Mutating an antibody Fv against an E. coli cold shock domain-containing protein

The target was a cold shock domain-containing protein from Escherichia coli: MEGVIKWFSEEKGYGFITATNNIDYYFHVSDIKGSLLPEKGQNAHFNAESTSKGHRAKNITLTKNNIASDNRLDFCKNCNKKSFQE

The starting Fv, numbered sequentially along each chain: VH: QVQLQQSDAELVKPGASVKISCKASGYTYTRFYIHWVKQKPEQGLEWIGYIRMSDGSTKYNEKFKGKATLTADKSSSTAYMQLNSLTSEDSAVYFCKMTPHEYWGQGTTLTVSS VL: DIVMTQSQKFMSTSLGNRVSVTCKASQNVGNDVAWFQQKPGQSPKTLIYSAFLDLSGVPDRFTGSGSGTDFTLTINNVQSEDLAEYFCQQHKNGIPTFGGGTKLEIK

A model of the two together, with the target as the first chain:
């Protein structure tokens, strides 16, 4: 299932995803694959679960469109290599 | 996956200071908190404070102000807790915990003995 | 400080049974209660965050419930590996505080 991060609290470690069906799914950061923290507006893929407390998103994969980028990657064969690239 | 590795057990004399480390390893970004928790044998858990790794800001339980000092080395993803003016009341197991992910370190036993 | 009270210091049960560990806050903490498991000689493990949010990798038989001042950790289908001490913690505002713990024995 696909959705967008509606909000996330870094302090509390949980938030909501609005799915493409307009249903909100709650999640904890432990439901996210890897250690990236989600940001509002970020696209997500997840497994939907119905629980007694409501709809929950599990096995969340985030799209990496919020990676801070730095384009100072330089390369010179005959001088100091100064490059970084995403 | 993130792991928290704490420094080895310490045996120290009263009046000394000790610095306990908690190193986060794995592929992580620096937006997390390290909390420190004290556990004495047959007693409950006490929250000491946290340090926010991204900016080094701290929060302390008032009970531990002056006893504990929390610091971090962002480049090595390592948090430190220094305990000063040690007494037998400071003998305990000290845990670090990462939030919001809720990972726990293995604990560091501190024994203060004359 | 907000006092967290676990009135049962010890509980005993049998494999497969359902057990409930309770925790009472001295004032309203909303949903801001966590539950930890500590097996003998080990560090704590977080089971439940914000009253009901089980963490990934925690068995489905662990569920949290409650709000305000009264909170419950329910363990369904108790297994031998559930031998541990269970702590509640409030994490609303200010200084987090822990309950005194409940030791679960499995007969």
């Amino acid at each position: 299932m696909e959705g967008v991060i509606k909000w996330f609290s870094e302090e509390k470690g949980y938030g909501f995803i609005t799915a493409t069906n307009n249903i909100d799914y709650y999640f904890h950061v432990s439901d996210i694959k890897g250690s990236l923290l989600p940001e509002k507006g970020q696209n997500a893929h997840f497994n939907a679960e119905s629980t007694s407390k409501g709809h929950r998103a599990k096995n969340i994969t985030l799209t990496k469109n919020n990676i801070a980028s730095d384009n100072r990657l330089d390369f010179c064969k005959n001088c100091n290599k100064k490059s970084f690239q995403e | 996956q993130v792991q928290l590795q704490q420094s080895d057990a310490e045996l120290v004399k009263p009046g000394a200071s000790v610095k306990i480390s908690c190193k986060a390893s794995g592929y992580t970004y620096t937006r997390f908190y390290i909390h420190w928790v004290k556990q004495k044998p047959e007693q409950g858990l006490e929250w000491i404070g946290y340090i926010r790794m991204s900016d080094g800001s701290t929060k302390y339980n008032e009970k531990f102000k002056g006893k504990a000092t929390l610091t971090a080395d962002k480049s090595s993803s390592t948090a430190y807790m220094q305990l000063n003016s040690l007494t037998s009341e400071d003998s305990a197991v000290y845990f670090c915990k990462m939030t919001p992910h809720e990972y726990w370190g293995q604990g560091t036993t501190l024994t203060v003995s004359s | 400080d907000i006092v967290m009270t676990q009135s049962q210091k010890f509980m005993s049960t049998s494999l497969g049974n359902r057990v409930s560990v309770t925790c009472k806050a001295s004032q309203n903490v909303g949903n801001d209660v966590a539950w930890f498991q500590q097996k003998p000689g080990q560090s704590p493990k977080t089971l439940i965050y914000s009253a009901f949010l089980d963490l990934s990798g925690v068995p489905d038989r662990f569920t949290g419930s409650g709000s305000g001042t009264d909170f419950t950790l329910t363990i369904n289908n108790v297994q031998s590996e559930d031998l541990a001490e269970y702590f509640c913690q409030q994490h609303k505002n200010g200084i987090p505080t822990f309950g005194g713990g409940t030791k679960l024995e499995i007969k």

All structures here were predicted, and every binding outcome was computed from them rather than measured.

Trial 1 made the light-chain mutation D54N, and predicted affinity was about the same as for the starting design. In CDR-L2, D54 had formed salt bridges with target R56 and K58. Neutral asparagine gave those up but kept a backbone hydrogen bond to R56, and the pose shifted. The charge pairing appeared dispensable, perhaps because exposed salt bridges gain little over contact with water.

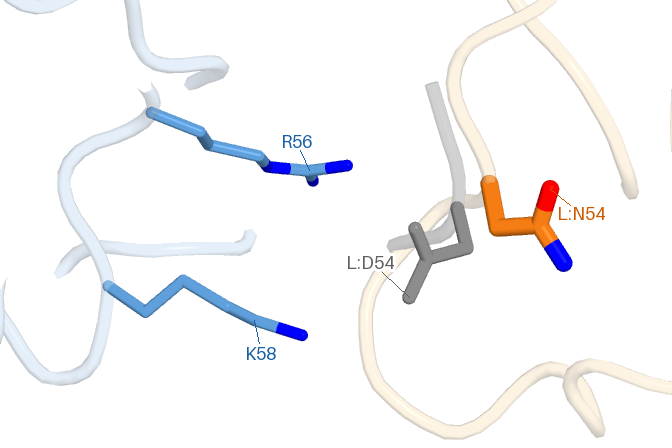
Light-chain D54N beside target R56 and K58, with the old side chain in gray, the new one in orange and target residues in blue. The close-ups each come from a single predicted structure, whose polar contacts are dashed; the text follows the consensus of the predictions, so the two can differ.

In trial 2, heavy-chain H101F left predicted affinity essentially unchanged. This CDR-H3 histidine had rested against target V29 and L37 and hydrogen-bonded to the backbone of S35. Phenylalanine kept the nonpolar contacts, but its ring cannot make that bond. Its greater hydrophobicity may have offset the loss.

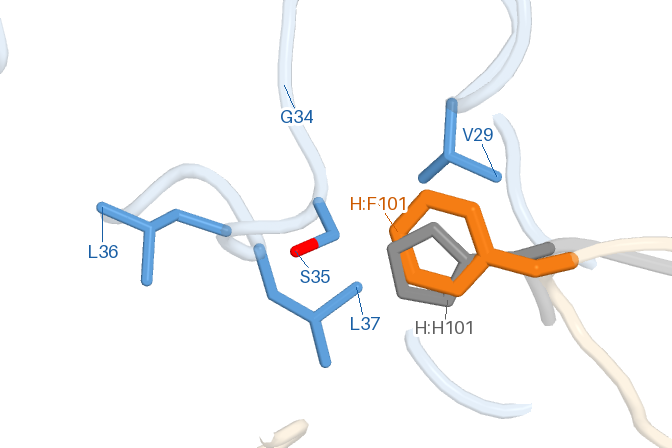
Heavy-chain H101F with target V29, G34, S35, L36 and L37.

Trial 3 tried light-chain L55Y, with no real change in predicted affinity. The CDR-L2 leucine had touched target H28 and S30, whereas tyrosine touched only H28. The pose moved, bringing heavy-chain T99 to target E11 and light-chain H91 to target K12, while heavy-chain H101 left target L37. The larger ring seemed merely to trade contacts.

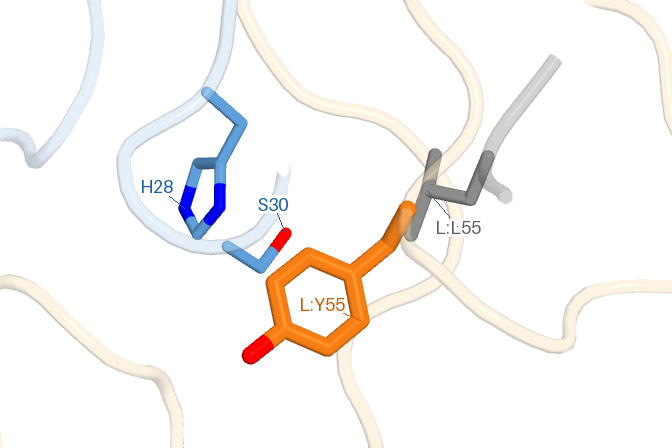
Light-chain L55Y with target H28 and S30.

Light-chain F52M, in trial 4, also gave similar predicted affinity. The CDR-L2 phenylalanine had lain against target Y26 and K53. Methionine lost Y26, stayed against K53 and added a backbone hydrogen bond to it, suggesting that an aromatic ring was optional here.

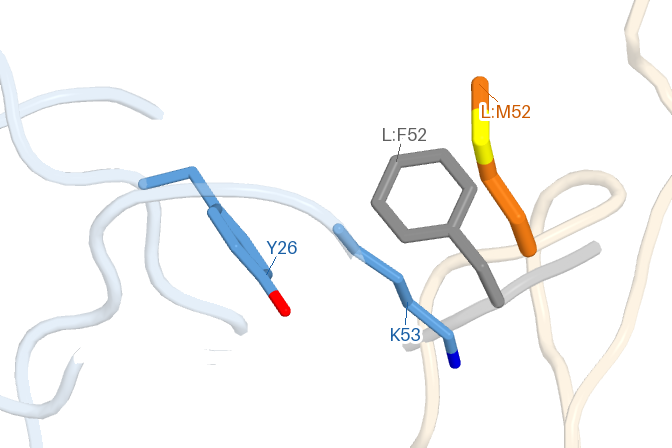
Light-chain F52M with target Y26 and K53.

Trial 5 tested light-chain D54S, and predicted affinity again held level. Like asparagine, serine lost the salt bridges to target R56 and K58 and kept the backbone bond to R56. That bond needs no particular side chain, which may explain why both replacements were tolerated.

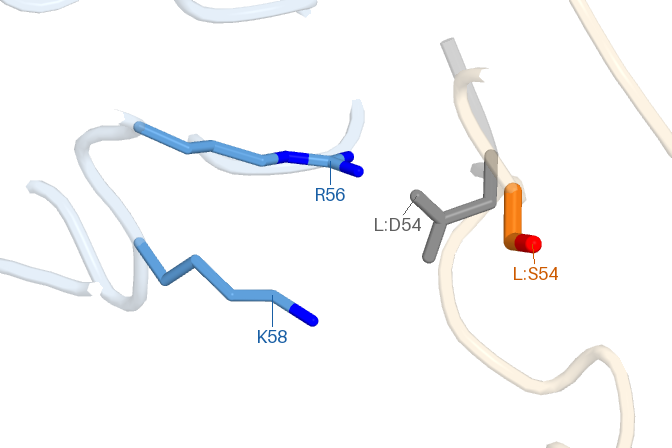
Light-chain D54S with target R56 and K58.

Heavy-chain Y33K made no appreciable difference to predicted affinity in trial 6. The CDR-H1 tyrosine had only grazed target E10, while lysine formed a salt bridge with E11. The charges were complementary, but light-chain Y49 lost contact with target H28, and there was no net gain. The starting design remained the best design so far.

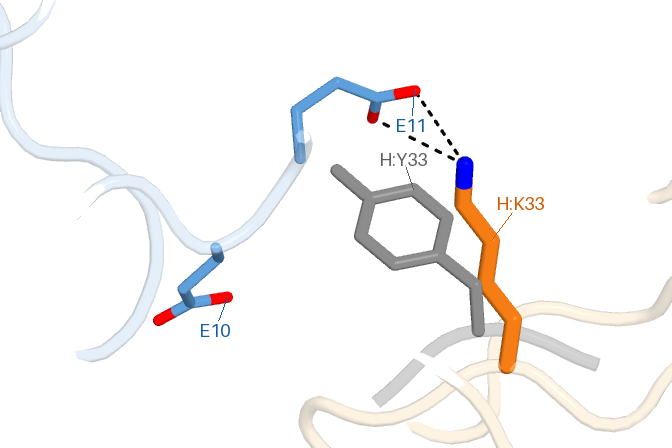
Heavy-chain Y33K with target E10 and E11.

Trial 7 combined heavy-chain I34M with light-chain F52I and D54N, and predicted affinity was higher. Residue 34, in CDR-H1, had no consistent target contact before or after. I52 behaved as methionine had, leaving target Y26 while touching K53 and bonding to it through the backbone. N54 again kept only its backbone bond to target R56. In the shifted pose, light-chain L53 and G64 reached target K53, and light-chain S56 reached D31. D54N alone had been neutral and the other two were never tested singly, so none could be credited individually. All three were carried forward.

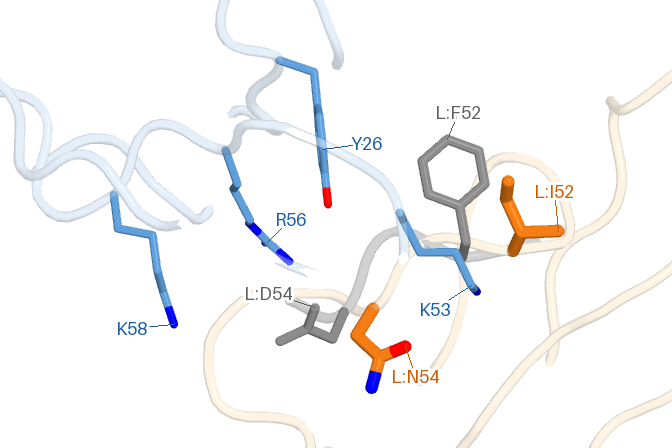
Light-chain D54N and F52I with target Y26, K53, R56 and K58.

With heavy-chain P100D in trial 8, predicted affinity was far lower than for the best design so far. The CDR-H3 proline had nestled against target G13, V29 and L37, with a backbone hydrogen bond to H28. The mutant could not be placed reliably on the target, so its contacts were unknown. Plausibly, a charge was costly on this nonpolar patch, and the loop also missed proline's rigidity.

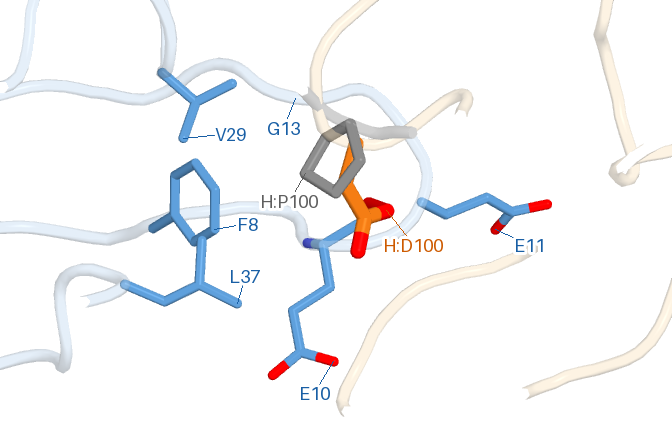
Heavy-chain P100D with target F8, E10, E11, G13, V29 and L37.

Trial 9 introduced light-chain Y49V and raised predicted affinity. This framework tyrosine, just before CDR-L2, had contacted target Y14 and H28, whereas valine only brushed H28. As the pose adjusted, light-chain L53 left target K53 and gained H28, heavy-chain Y103 hydrogen-bonded to target S35, and heavy-chain P100 reached target E10. Removing bulk may have let the neighboring loops settle better. Y49V joined the best design so far.

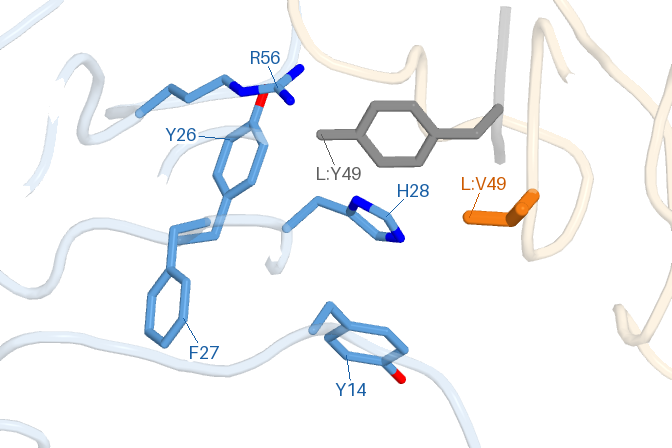
Light-chain Y49V with target Y14, Y26, F27, H28 and R56.

Trial 10 brought together heavy-chain S54Y and H101G and light-chain I52S, and predicted affinity fell sharply. S54, in CDR-H2, had made no stable contact. H101 had touched target S35 and L37 and bonded to the S35 backbone, while I52 had a backbone bond to target K53. No dependable complex was predicted for the mutant. Losing the histidine side chain was a reasonable suspect, but the three effects could not be separated.

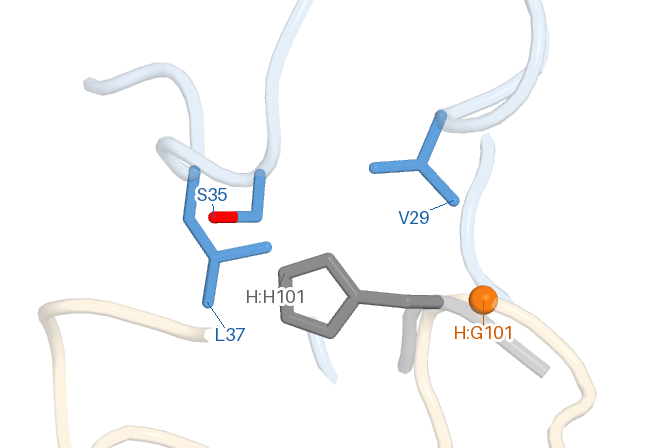
Heavy-chain H101G with target V29, S35 and L37.

Predicted affinity rose with heavy-chain Y33N in trial 11. Neither tyrosine nor asparagine held a lasting target contact in this background, so direct contacts did not explain the gain. Elsewhere on the heavy chain, Y27 bonded to the backbone of target S35, P100 regained its bond to target H28 while leaving E10, and H101 exchanged target L37 for V29. The effect was probably indirect, through the seating of these loops. The mutation was kept.

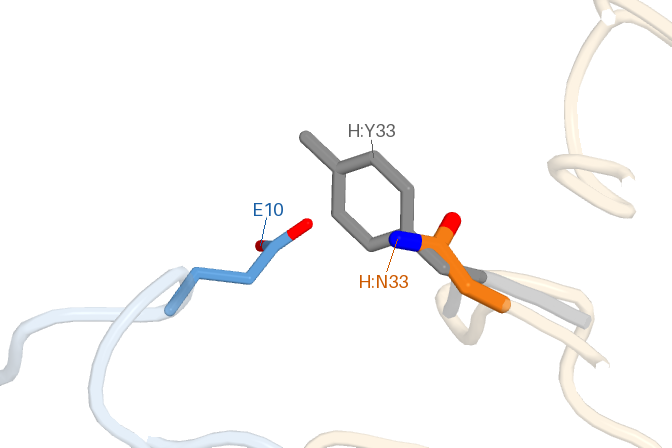
Heavy-chain Y33N with target E10.

Trial 12 made heavy-chain H101Y, and predicted affinity was much lower. Tyrosine preserved the histidine's contacts with target V29 and S35, hydrogen bond included, and added L37. Its neighbors fared worse: heavy-chain P100 lost target G13 and the bond to H28, and heavy-chain Y103 lost its bond to target S35. Since phenylalanine had been tolerated in the starting design, ring size alone was an incomplete explanation. The extra hydroxyl or the altered pose may have made the difference.

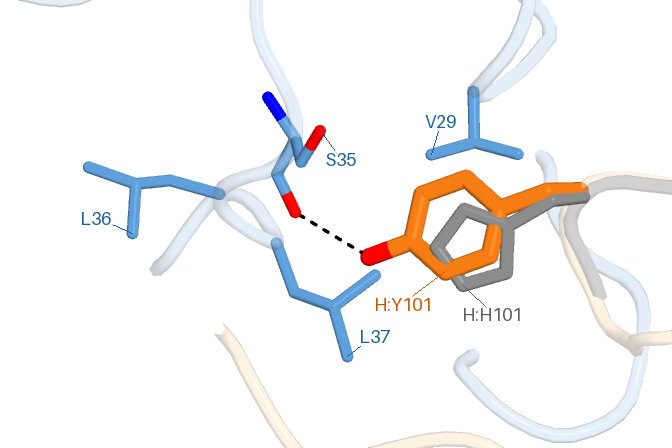
Heavy-chain H101Y with target V29, S35, L36 and L37, the old binder superposed on the new pose.

In trial 13, heavy-chain H101G with light-chain N31R and L53N gave far lower predicted affinity. Glycine lost the bond to target S35 and only skimmed H28 and V29. In CDR-L1, N31 had been marginally near target K12, and arginine found no regular partner. L53 had covered the target's aromatic Y14, Y26 and H28, but polar asparagine retained only Y26. The pose shifted, and heavy-chain Y27 came away from target S35. Weakening both CDR-H3 and CDR-L2 likely mattered, though no mutation was isolated.

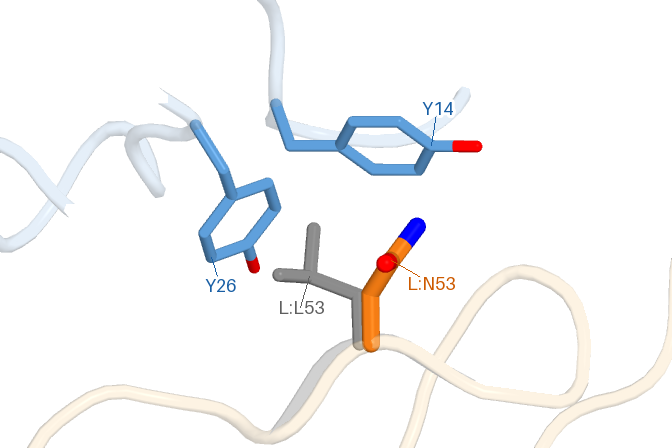
Light-chain L53N with target Y14 and Y26, the old binder superposed on the new pose.

Light-chain S56V lowered predicted affinity greatly in trial 14. The CDR-L2 serine had touched target S30 and D31 and hydrogen-bonded to D31. Valine kept the S30 contact and the backbone bond to it but lost D31, while heavy-chain Y103 lost packing against target S35. Replacing a hydroxyl with a nonpolar branch beside a carboxylate was the likely cost.

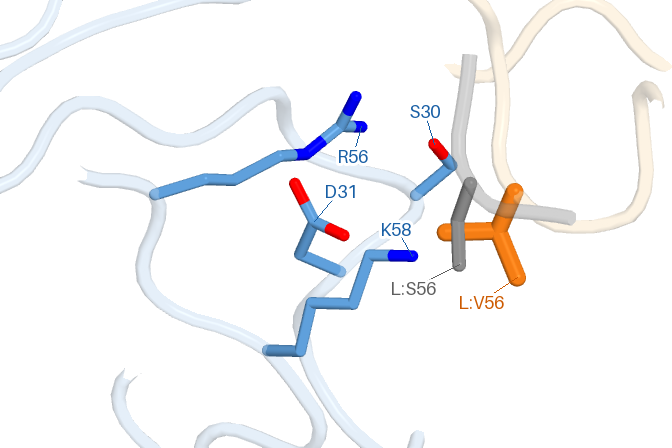
Light-chain S56V with target S30, D31, R56 and K58.

Trial 15 combined light-chain N31W, I52Y and N54Y, and predicted affinity dropped steeply. W31 made no persistent contact, Y52 touched target K53 as isoleucine had, and Y54 kept the backbone bond to target R56 while also lying against that residue. However, the pose moved, and heavy-chain Y27 and P100 lost their bonds to target S35 and H28. The added bulk may collectively have displaced the heavy chain.

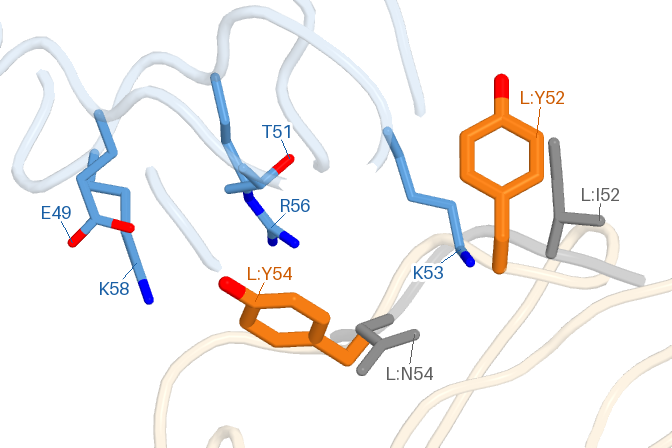
Light-chain N54Y and I52Y with target E49, T51, K53, R56 and K58.

The best design overall came from trial 11, carrying heavy-chain Y33N and I34M and light-chain Y49V, F52I and D54N. Its interface was modelled confidently, and its predicted affinity was far higher than at the start.

Its sequence was: VH: QVQLQQSDAELVKPGASVKISCKASGYTYTRFNMHWVKQKPEQGLEWIGYIRMSDGSTKYNEKFKGKATLTADKSSSTAYMQLNSLTSEDSAVYFCKMTPHEYWGQGTTLTVSS VL: DIVMTQSQKFMSTSLGNRVSVTCKASQNVGNDVAWFQQKPGQSPKTLIVSAILNLSGVPDRFTGSGSGTDFTLTINNVQSEDLAEYFCQQHKNGIPTFGGGTKLEIK

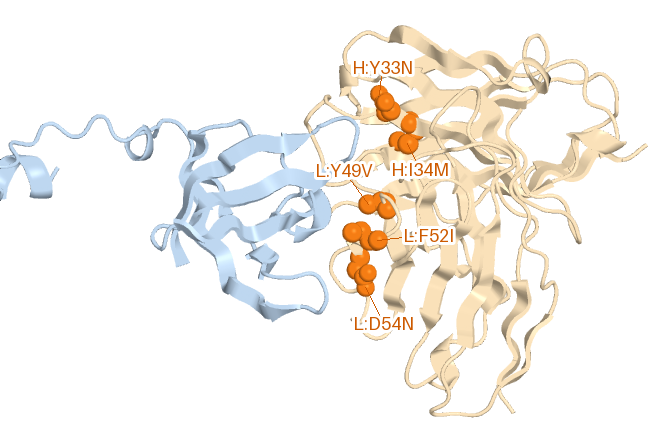
The final complex, with the target pale blue, the binder pale orange and side chains differing from the start as orange spheres.

On the heavy chain, the predictions favored proline at 100, against target G13 and V29, and histidine at 101, bonded to the target's S35 backbone. Heavy-chain Y27 and Y103 also held S35, Y29 covered L36, and R31 paired with E10. On the light chain, they favored a hydroxyl at 56 for target D31, with leucines retained at 53 and 55 on the target's aromatic patch and D32 opposite K12. Light-chain 54 needed no charge to keep its backbone bond to target R56, and light-chain 52 needed no ring.

The predictions also favored smaller side chains in place of two tyrosines: valine at light-chain 49 and asparagine at heavy-chain 33. They argued against aspartate at heavy-chain 100, tyrosine at heavy-chain 101 and valine at light-chain 56. Less certainly, because these came only in combinations, they disfavored glycine at heavy-chain 101, a polar residue at light-chain 53 and several large aromatics added to the light chain at once.